The target is a Tox-ART-HYD1 domain-containing protein from Gammaproteobacteria, possibly just one domain of it. The binder is a 119-residue nanobody, numbered sequentially along its chain.

Target sequence: MSCTRVRHYTNRKGSTAIKESGMIKAQDNNRFYVELANKKPLNQLEAETKYRIKEGRGRDYVETDVPTELLEWKVNPAYHTKELTVKGDVFLKNPEIIQRK

Starting nanobody: QVQLAETGGGLVQPGGARTLSCAASESVSSIDWMGWYRQAPGKPRELVAEITSGGRTNYGDSLKGRFTISRDNAANTVNLQMNNLAPEDTALYYCNALYNDWSSRKDYWGQGTQVTVSS

Here is the predicted structure of the unmutated complex.
Amino acid sequence: MSCTRVRHYTNRKGSTAIKESGMIKAQDNNRFYVELANKKPLNQLEAETKYRIKEGRGRDYVETDVPTELLEWKVNPAYHTKELTVKGDVFLKNPEIIQRK
Amino acid sequence: QVQLAETGGGLVQPGGARTLSCAASESVSSIDWMGWYRQAPGKPRELVAEITSGGRTNYGDSLKGRFTISRDNAANTVNLQMNNLAPEDTALYYCNALYNDWSSRKDYWGQGTQVTVSS
């Protein structure tokens, strides 16, 4: 089965919960947001600005392999942006959890 | 349920100035991004300016320097100061509020206020 490496930005509470549970839980619309982990991670300010994330939620990140078929690009018509999501809850596979200063 | 109310639109002459204001109907302490988008006839909606609860700003590429966004968190309002207006700034201006923690997202939009720049 094909896997793709993705990165999910979150705050300390979120990264800690993911570390303890071993999974990233989907929320509204049975999805959570990611970027491809094919480039260096953005710093906190860059991530929050680029993805319009609540301040503080770009602090930490979790990289994991996910089944490629769970990835979905969506166009957000209100903001005219492409967004990458993962459908459903995902157990971590080959994770890297980075809690930044 | 958050409602956004825009005020300050209307007719203005070229070179003029105008301030738009947007008030949220109730306090939503979790809302981080507030801002303004605009849509001119026959064009897609575009970002004008946005501001976080911490005061960090972002502006549309062609609008830097003429427009200034500010936010009063205690009053749950955001203001857009528009200077040196030109006919190209004629558009329906929408207030926007966004909660987005990259797992949950809630978007709020006002009904818009028309700004018309004409001699």

The site spans helical residues such as T49 and Y51, strand residues such as Y9 and Y33, and loops carrying Q27 to N29, R52 to R57, and Y79. All structures and outcomes here are computed predictions, with no assay behind them.

## Round 1

What do G54N in CDR2 and S104H in CDR3 achieve? The modelled interaction stays about the same. N54 hydrogen-bonds to target E55, as glycine's backbone did, and H104 bonds to target Q27, which serine only grazed. Losses elsewhere, including the salt bridge from binder R56 to target E48, may offset this.

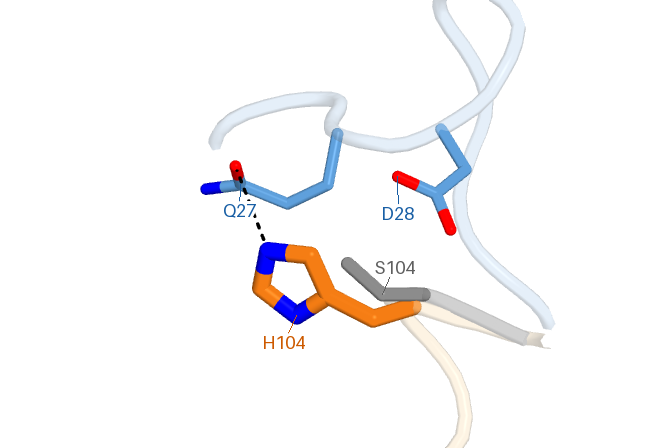
S104H beside target Q27 and D28, with the old side chain gray, the new one orange and target residues blue. The close-ups each come from a single predicted structure, whose polar contacts are dashed; a bond that most other predictions lack is treated as absent in the text.

## Round 2

How does CDR3 take L98S, N100S and S104P? The modelled interaction gets far weaker, and no reliable pose emerges. L98 and N100 both lay against target R52, with N100 also bonding to the target backbone. Serines may be too short for those roles, though proline could also distort the loop.

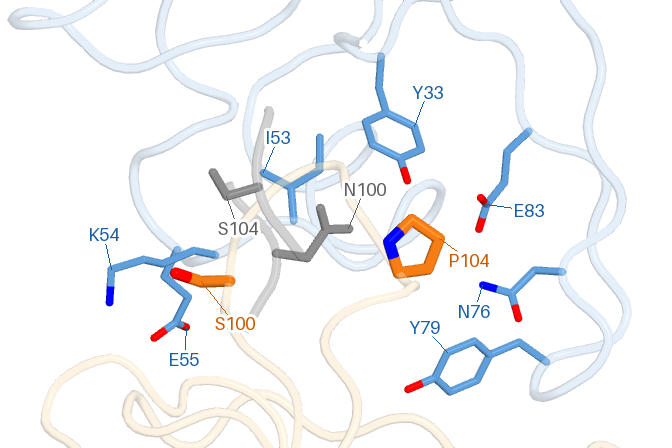
N100S and S104P laid onto the earlier design's pose, near target residues including Y33, I53 and K54.

## Round 3

What follows from S103G and S104F in CDR3? Predicted binding holds steady. G103 trades serine's contact with target Q27 for a backbone hydrogen bond to target D28, and F104 rests against D28. This stretch seems to tolerate different shapes.

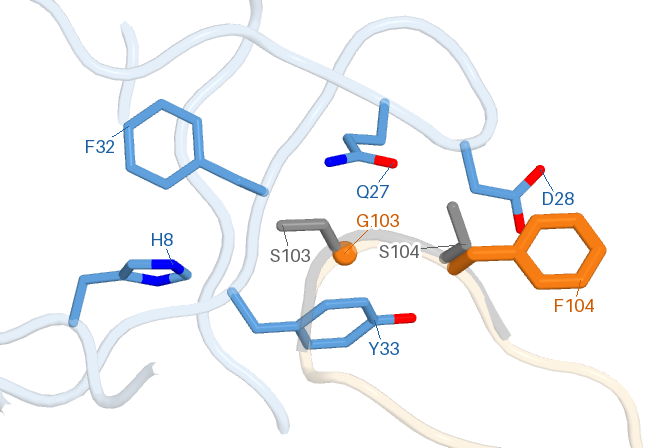
S103G and S104F near target Q27, D28 and Y33.

## Round 4

Do V28I in CDR1 and N58R in CDR2 matter? The modelled interaction gets stronger, and this becomes the working design. Neither position had a lasting contact, and I28 still has none. The long R58 reaches target T49 and bonds to its backbone, a plausible source of the gain despite the like charge of target R52 nearby.

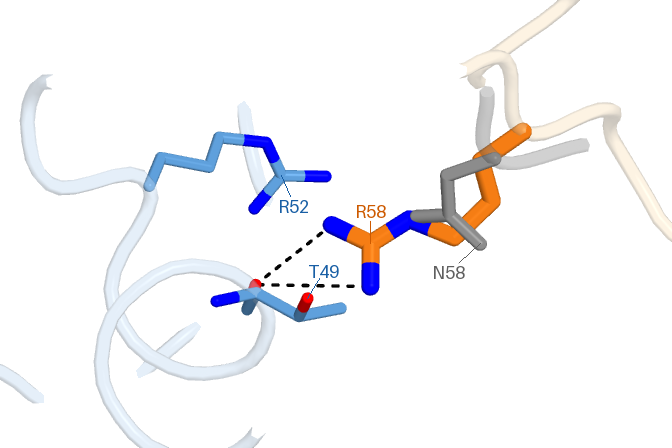
N58R with target T49 and R52.

## Round 5

What about G54R and T57K in CDR2, with S104D in CDR3? The modelled interaction is essentially unchanged. R54 adds a salt bridge to target E55, but binder R56 loses its own to target E48, perhaps an even trade. K57 stays out of contact, and D104 meets target Q27 while sitting near the similarly charged D28.

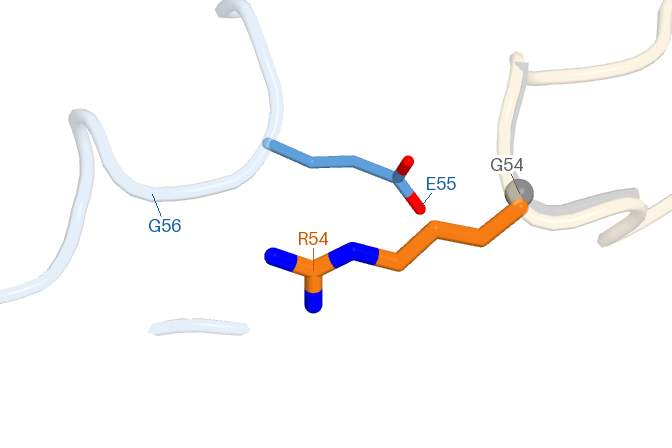
G54R with target E55 and G56.

## Round 6

How does G54R fare alongside K106Y in CDR3? Predicted strength remains level. R54 again pairs with target E55, and binder R56 again loses target E48. Y106 finds no stable partner where lysine brushed target D28.

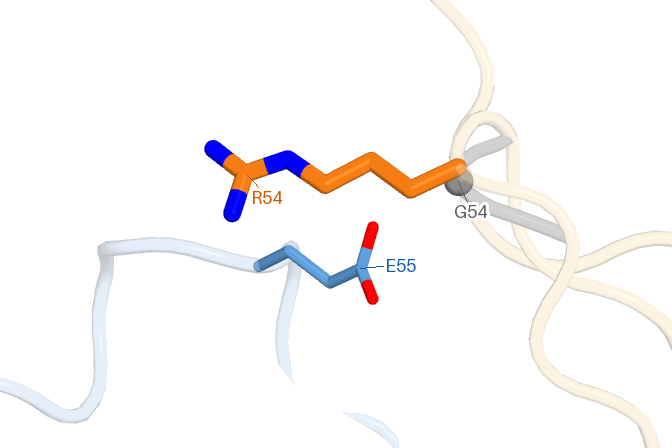
G54R beside target E55.

## Round 7

What happens with D32P in CDR1 and L98A in CDR3? The modelled interaction weakens sharply. P32 still touches target K54 but loses aspartate's hydrogen bond to the target backbone at E55. Alanine scarcely reaches target R52, which leucine lay against. Either loss could contribute, as could proline's rigidity.

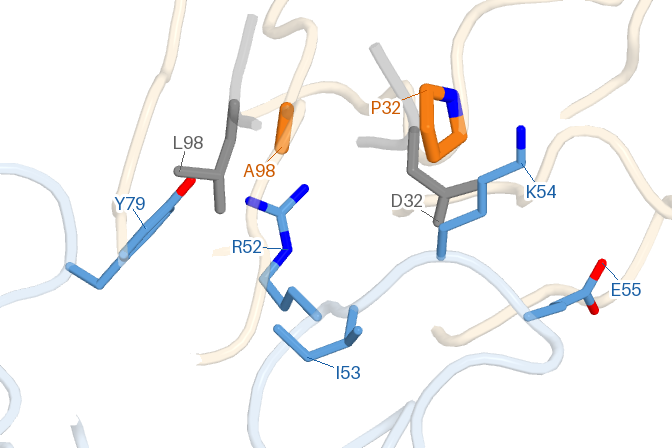
D32P and L98A near target R52, K54, E55 and Y79.

## Round 8

Where does G54R lead with the CDR3 mutations Y99F and S104D? To a stronger modelled interaction, and all three join the working design. R54 and D104 behave as in round 5, while F99 loses tyrosine's faint contact with target K54 and R57. Binder W33 gains a bond to the backbone of target R52, and binder D32 withdraws from target E55, possibly easing repulsion. The comparison with round 5 hints at Y99F, but that variant also carried T57K.

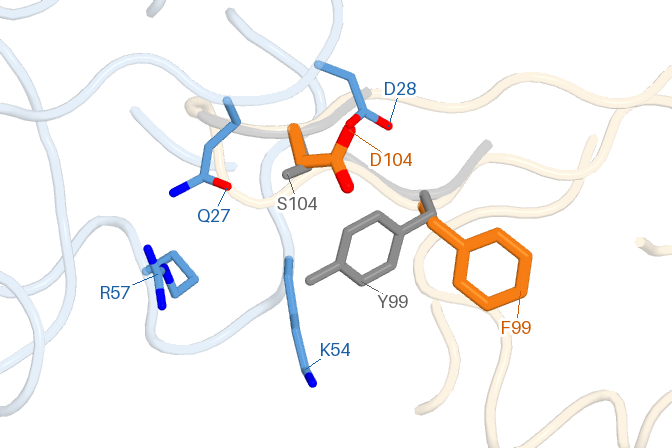
S104D and Y99F with target Q27, D28, K54 and R57.

## Round 9

What comes of T52H and R54E in CDR2, plus D104E in CDR3? Predicted binding falls steeply, leaving no dependable pose. Binder T52 and R54 both held target E55. Glutamate probably repels that carboxylate and histidine may crowd it, while the effect of lengthening residue 104 cannot be separated.

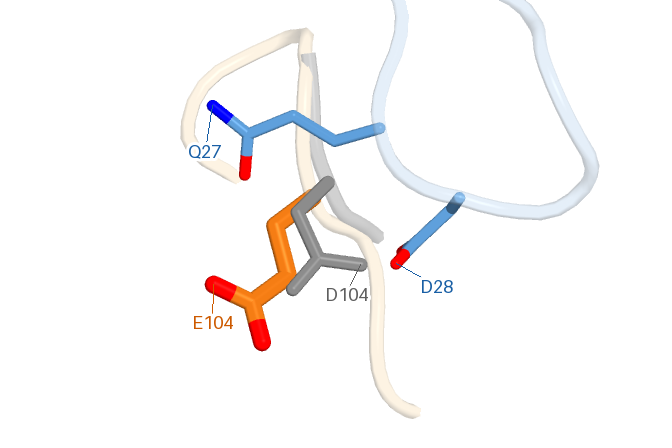
D104E beside target Q27 and D28.

## Round 10

How do R54S in CDR2 and N100D in CDR3 perform? The modelled interaction becomes much weaker, with no trustworthy pose. Serine cannot keep the salt bridge to target E55, though earlier designs managed with glycine. That casts suspicion on N100D: aspartate lacks the amide that can donate hydrogen bonds to the backbone of target Y51 and R52.

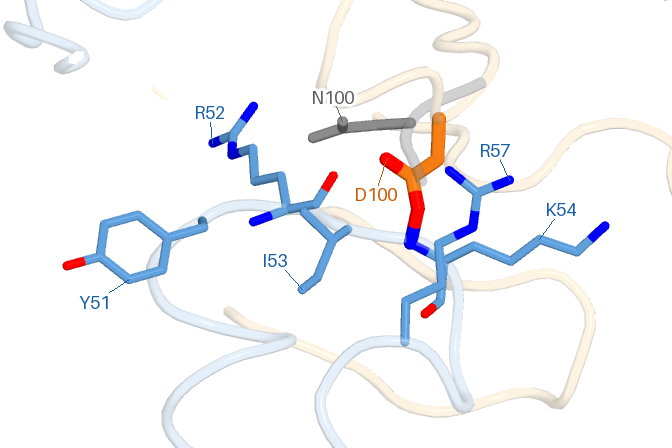
N100D near target Y51, R52, I53 and K54.

## Round 11

What is the effect of T52I in CDR2 and D104G in CDR3? The modelled interaction gets weaker. Isoleucine lacks the hydroxyl with which threonine can bond to target E55, and the contact disappears, along with binder R56's salt bridge there. G104 also gives up aspartate's contact with target Q27.

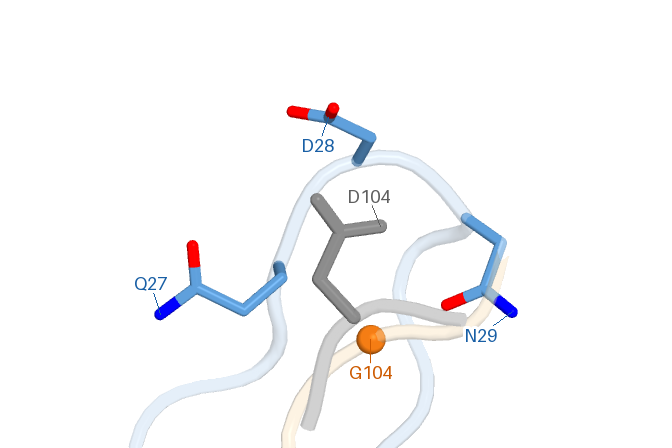
D104G with target Q27, D28 and N29.

## Round 12

How do L98V and D101E play out in CDR3? They weaken the modelled interaction. E101 keeps aspartate's salt bridge to target R57 and adds one to target K54, but the shorter V98 only skims target R52. Lost packing at 98 is the likelier cause, consistent with rounds 2 and 7.

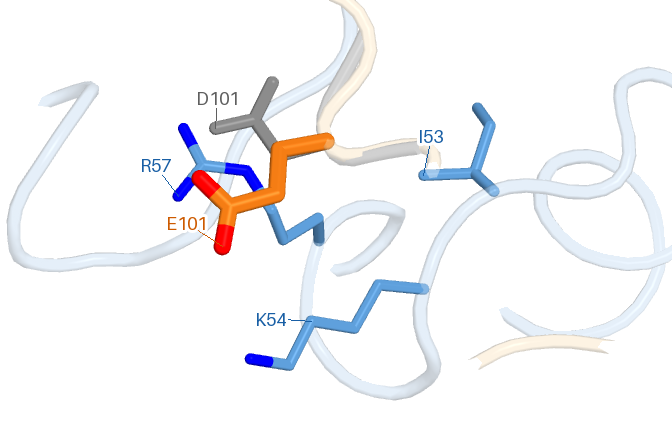
D101E with target I53, K54 and R57.

## Round 13

What do M34I in CDR1 and K106Y in CDR3 bring? The modelled interaction strengthens, so both enter the working design. Residue 34 makes no steady contact before or after, and Y106 just brushes target D28 and N29. Binder D104 gains hydrogen bonds to N29, while binder R54 loses its salt bridge. The effect may be indirect, since the mutated residues' own contacts explain little.

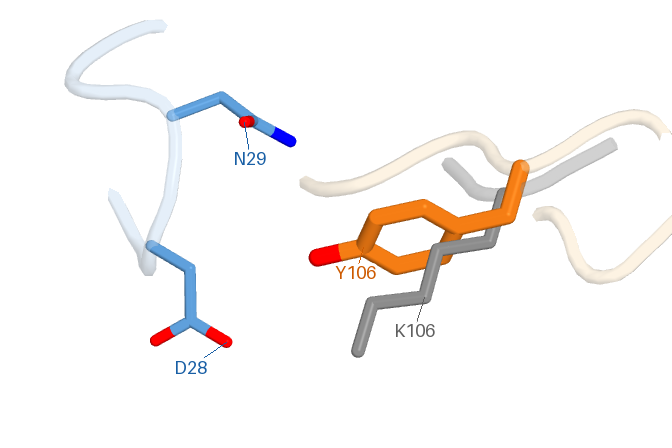
K106Y beside target D28 and N29.

## Round 14

And N100K, D101G and Y106N, all in CDR3? The modelled interaction is far weaker, and no convincing pose remains. Lysine replaces N100's backbone-binding amide with a positive charge near target R52 and K54, a likely mismatch. Glycine also removes the side chain that met target R57, whereas Y106 had little contact to lose.

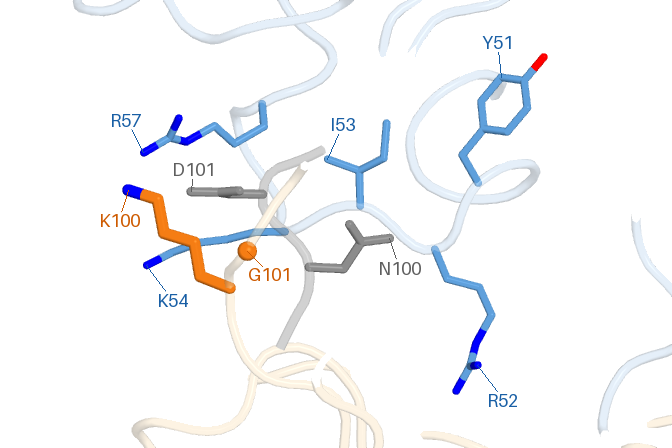
N100K and D101G laid onto the earlier design's pose, near target R52, K54 and R57.

## Round 15

What changes with S53A in CDR2 and D104L in CDR3? Predicted binding gets weaker. Residue 53 grazes target E55 either way. Leucine, however, loses aspartate's hydrogen bonds to target D28 and N29, suggesting that this design benefits from a polar residue at 104.

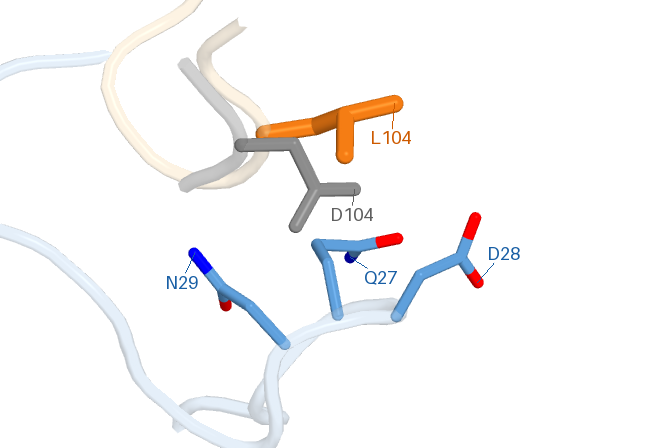
D104L with target Q27, D28 and N29.

## Round 16

How does CDR3 respond to W102L, S103N and D104Y? The modelled interaction weakens greatly. Leucine keeps tryptophan's contacts with target Y9, Y33 and I53 but loses H8, V34 and Y51, probably underfilling the pocket. Y104 drops the bonds to target D28 and N29, and N103's new bonds to target K25 and R57 do not compensate.

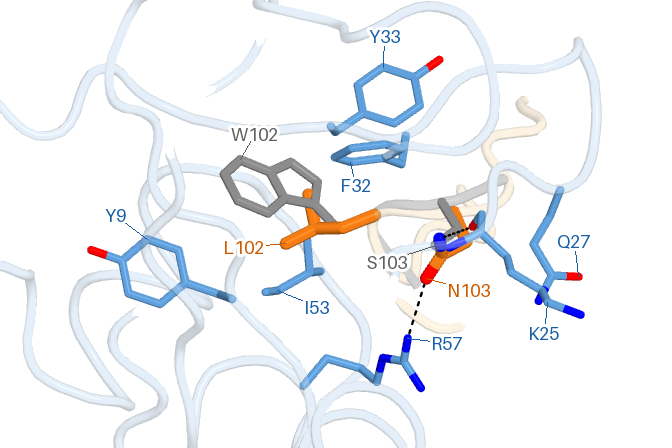
W102L and S103N among target residues including Y9, Q27, Y33 and I53.

## What the predictions favor

The best design comes from round 13 and carries V28I, M34I, G54R, N58R, Y99F, S104D and K106Y. Its modelled interaction is far stronger than the starting one, with a confidently predicted interface.

Final nanobody: QVQLAETGGGLVQPGGARTLSCAASESISSIDWIGWYRQAPGKPRELVAEITSRGRTRYGDSLKGRFTISRDNAANTVNLQMNNLAPEDTALYYCNALFNDWSDRYDYWGQGTQVTVSS

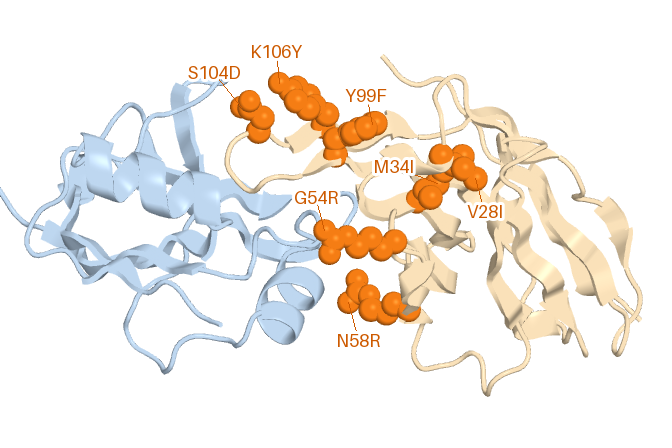
The final complex, with the target pale blue, the binder pale orange and side chains that differ from the start as orange spheres.

The predictions favor a CDR3 with a large aromatic at 102 against target Y9, Y33 and Y51, a neutral amide at 100 for the target backbone, and leucine at 98 against target R52. Binder W33 and E50 also hold that arginine, while binder Y37, N96, D107 and W109 meet target Y79. In CDR2, they favor a small hydrogen-bonding residue at 52 for target E55, and a long arginine at 58 reaching target T49. Arginine suits 54 but does not secure a gain by itself. Position 104 is tolerant early on, yet aspartate is favored once it bonds to target N29.

The changes to avoid are smaller side chains at 98 or 102, replacing N100, proline at 32, and bulk at 52 or negative charge at 54 beside target E55. Each was tried only alongside other mutations, so these remain inferences.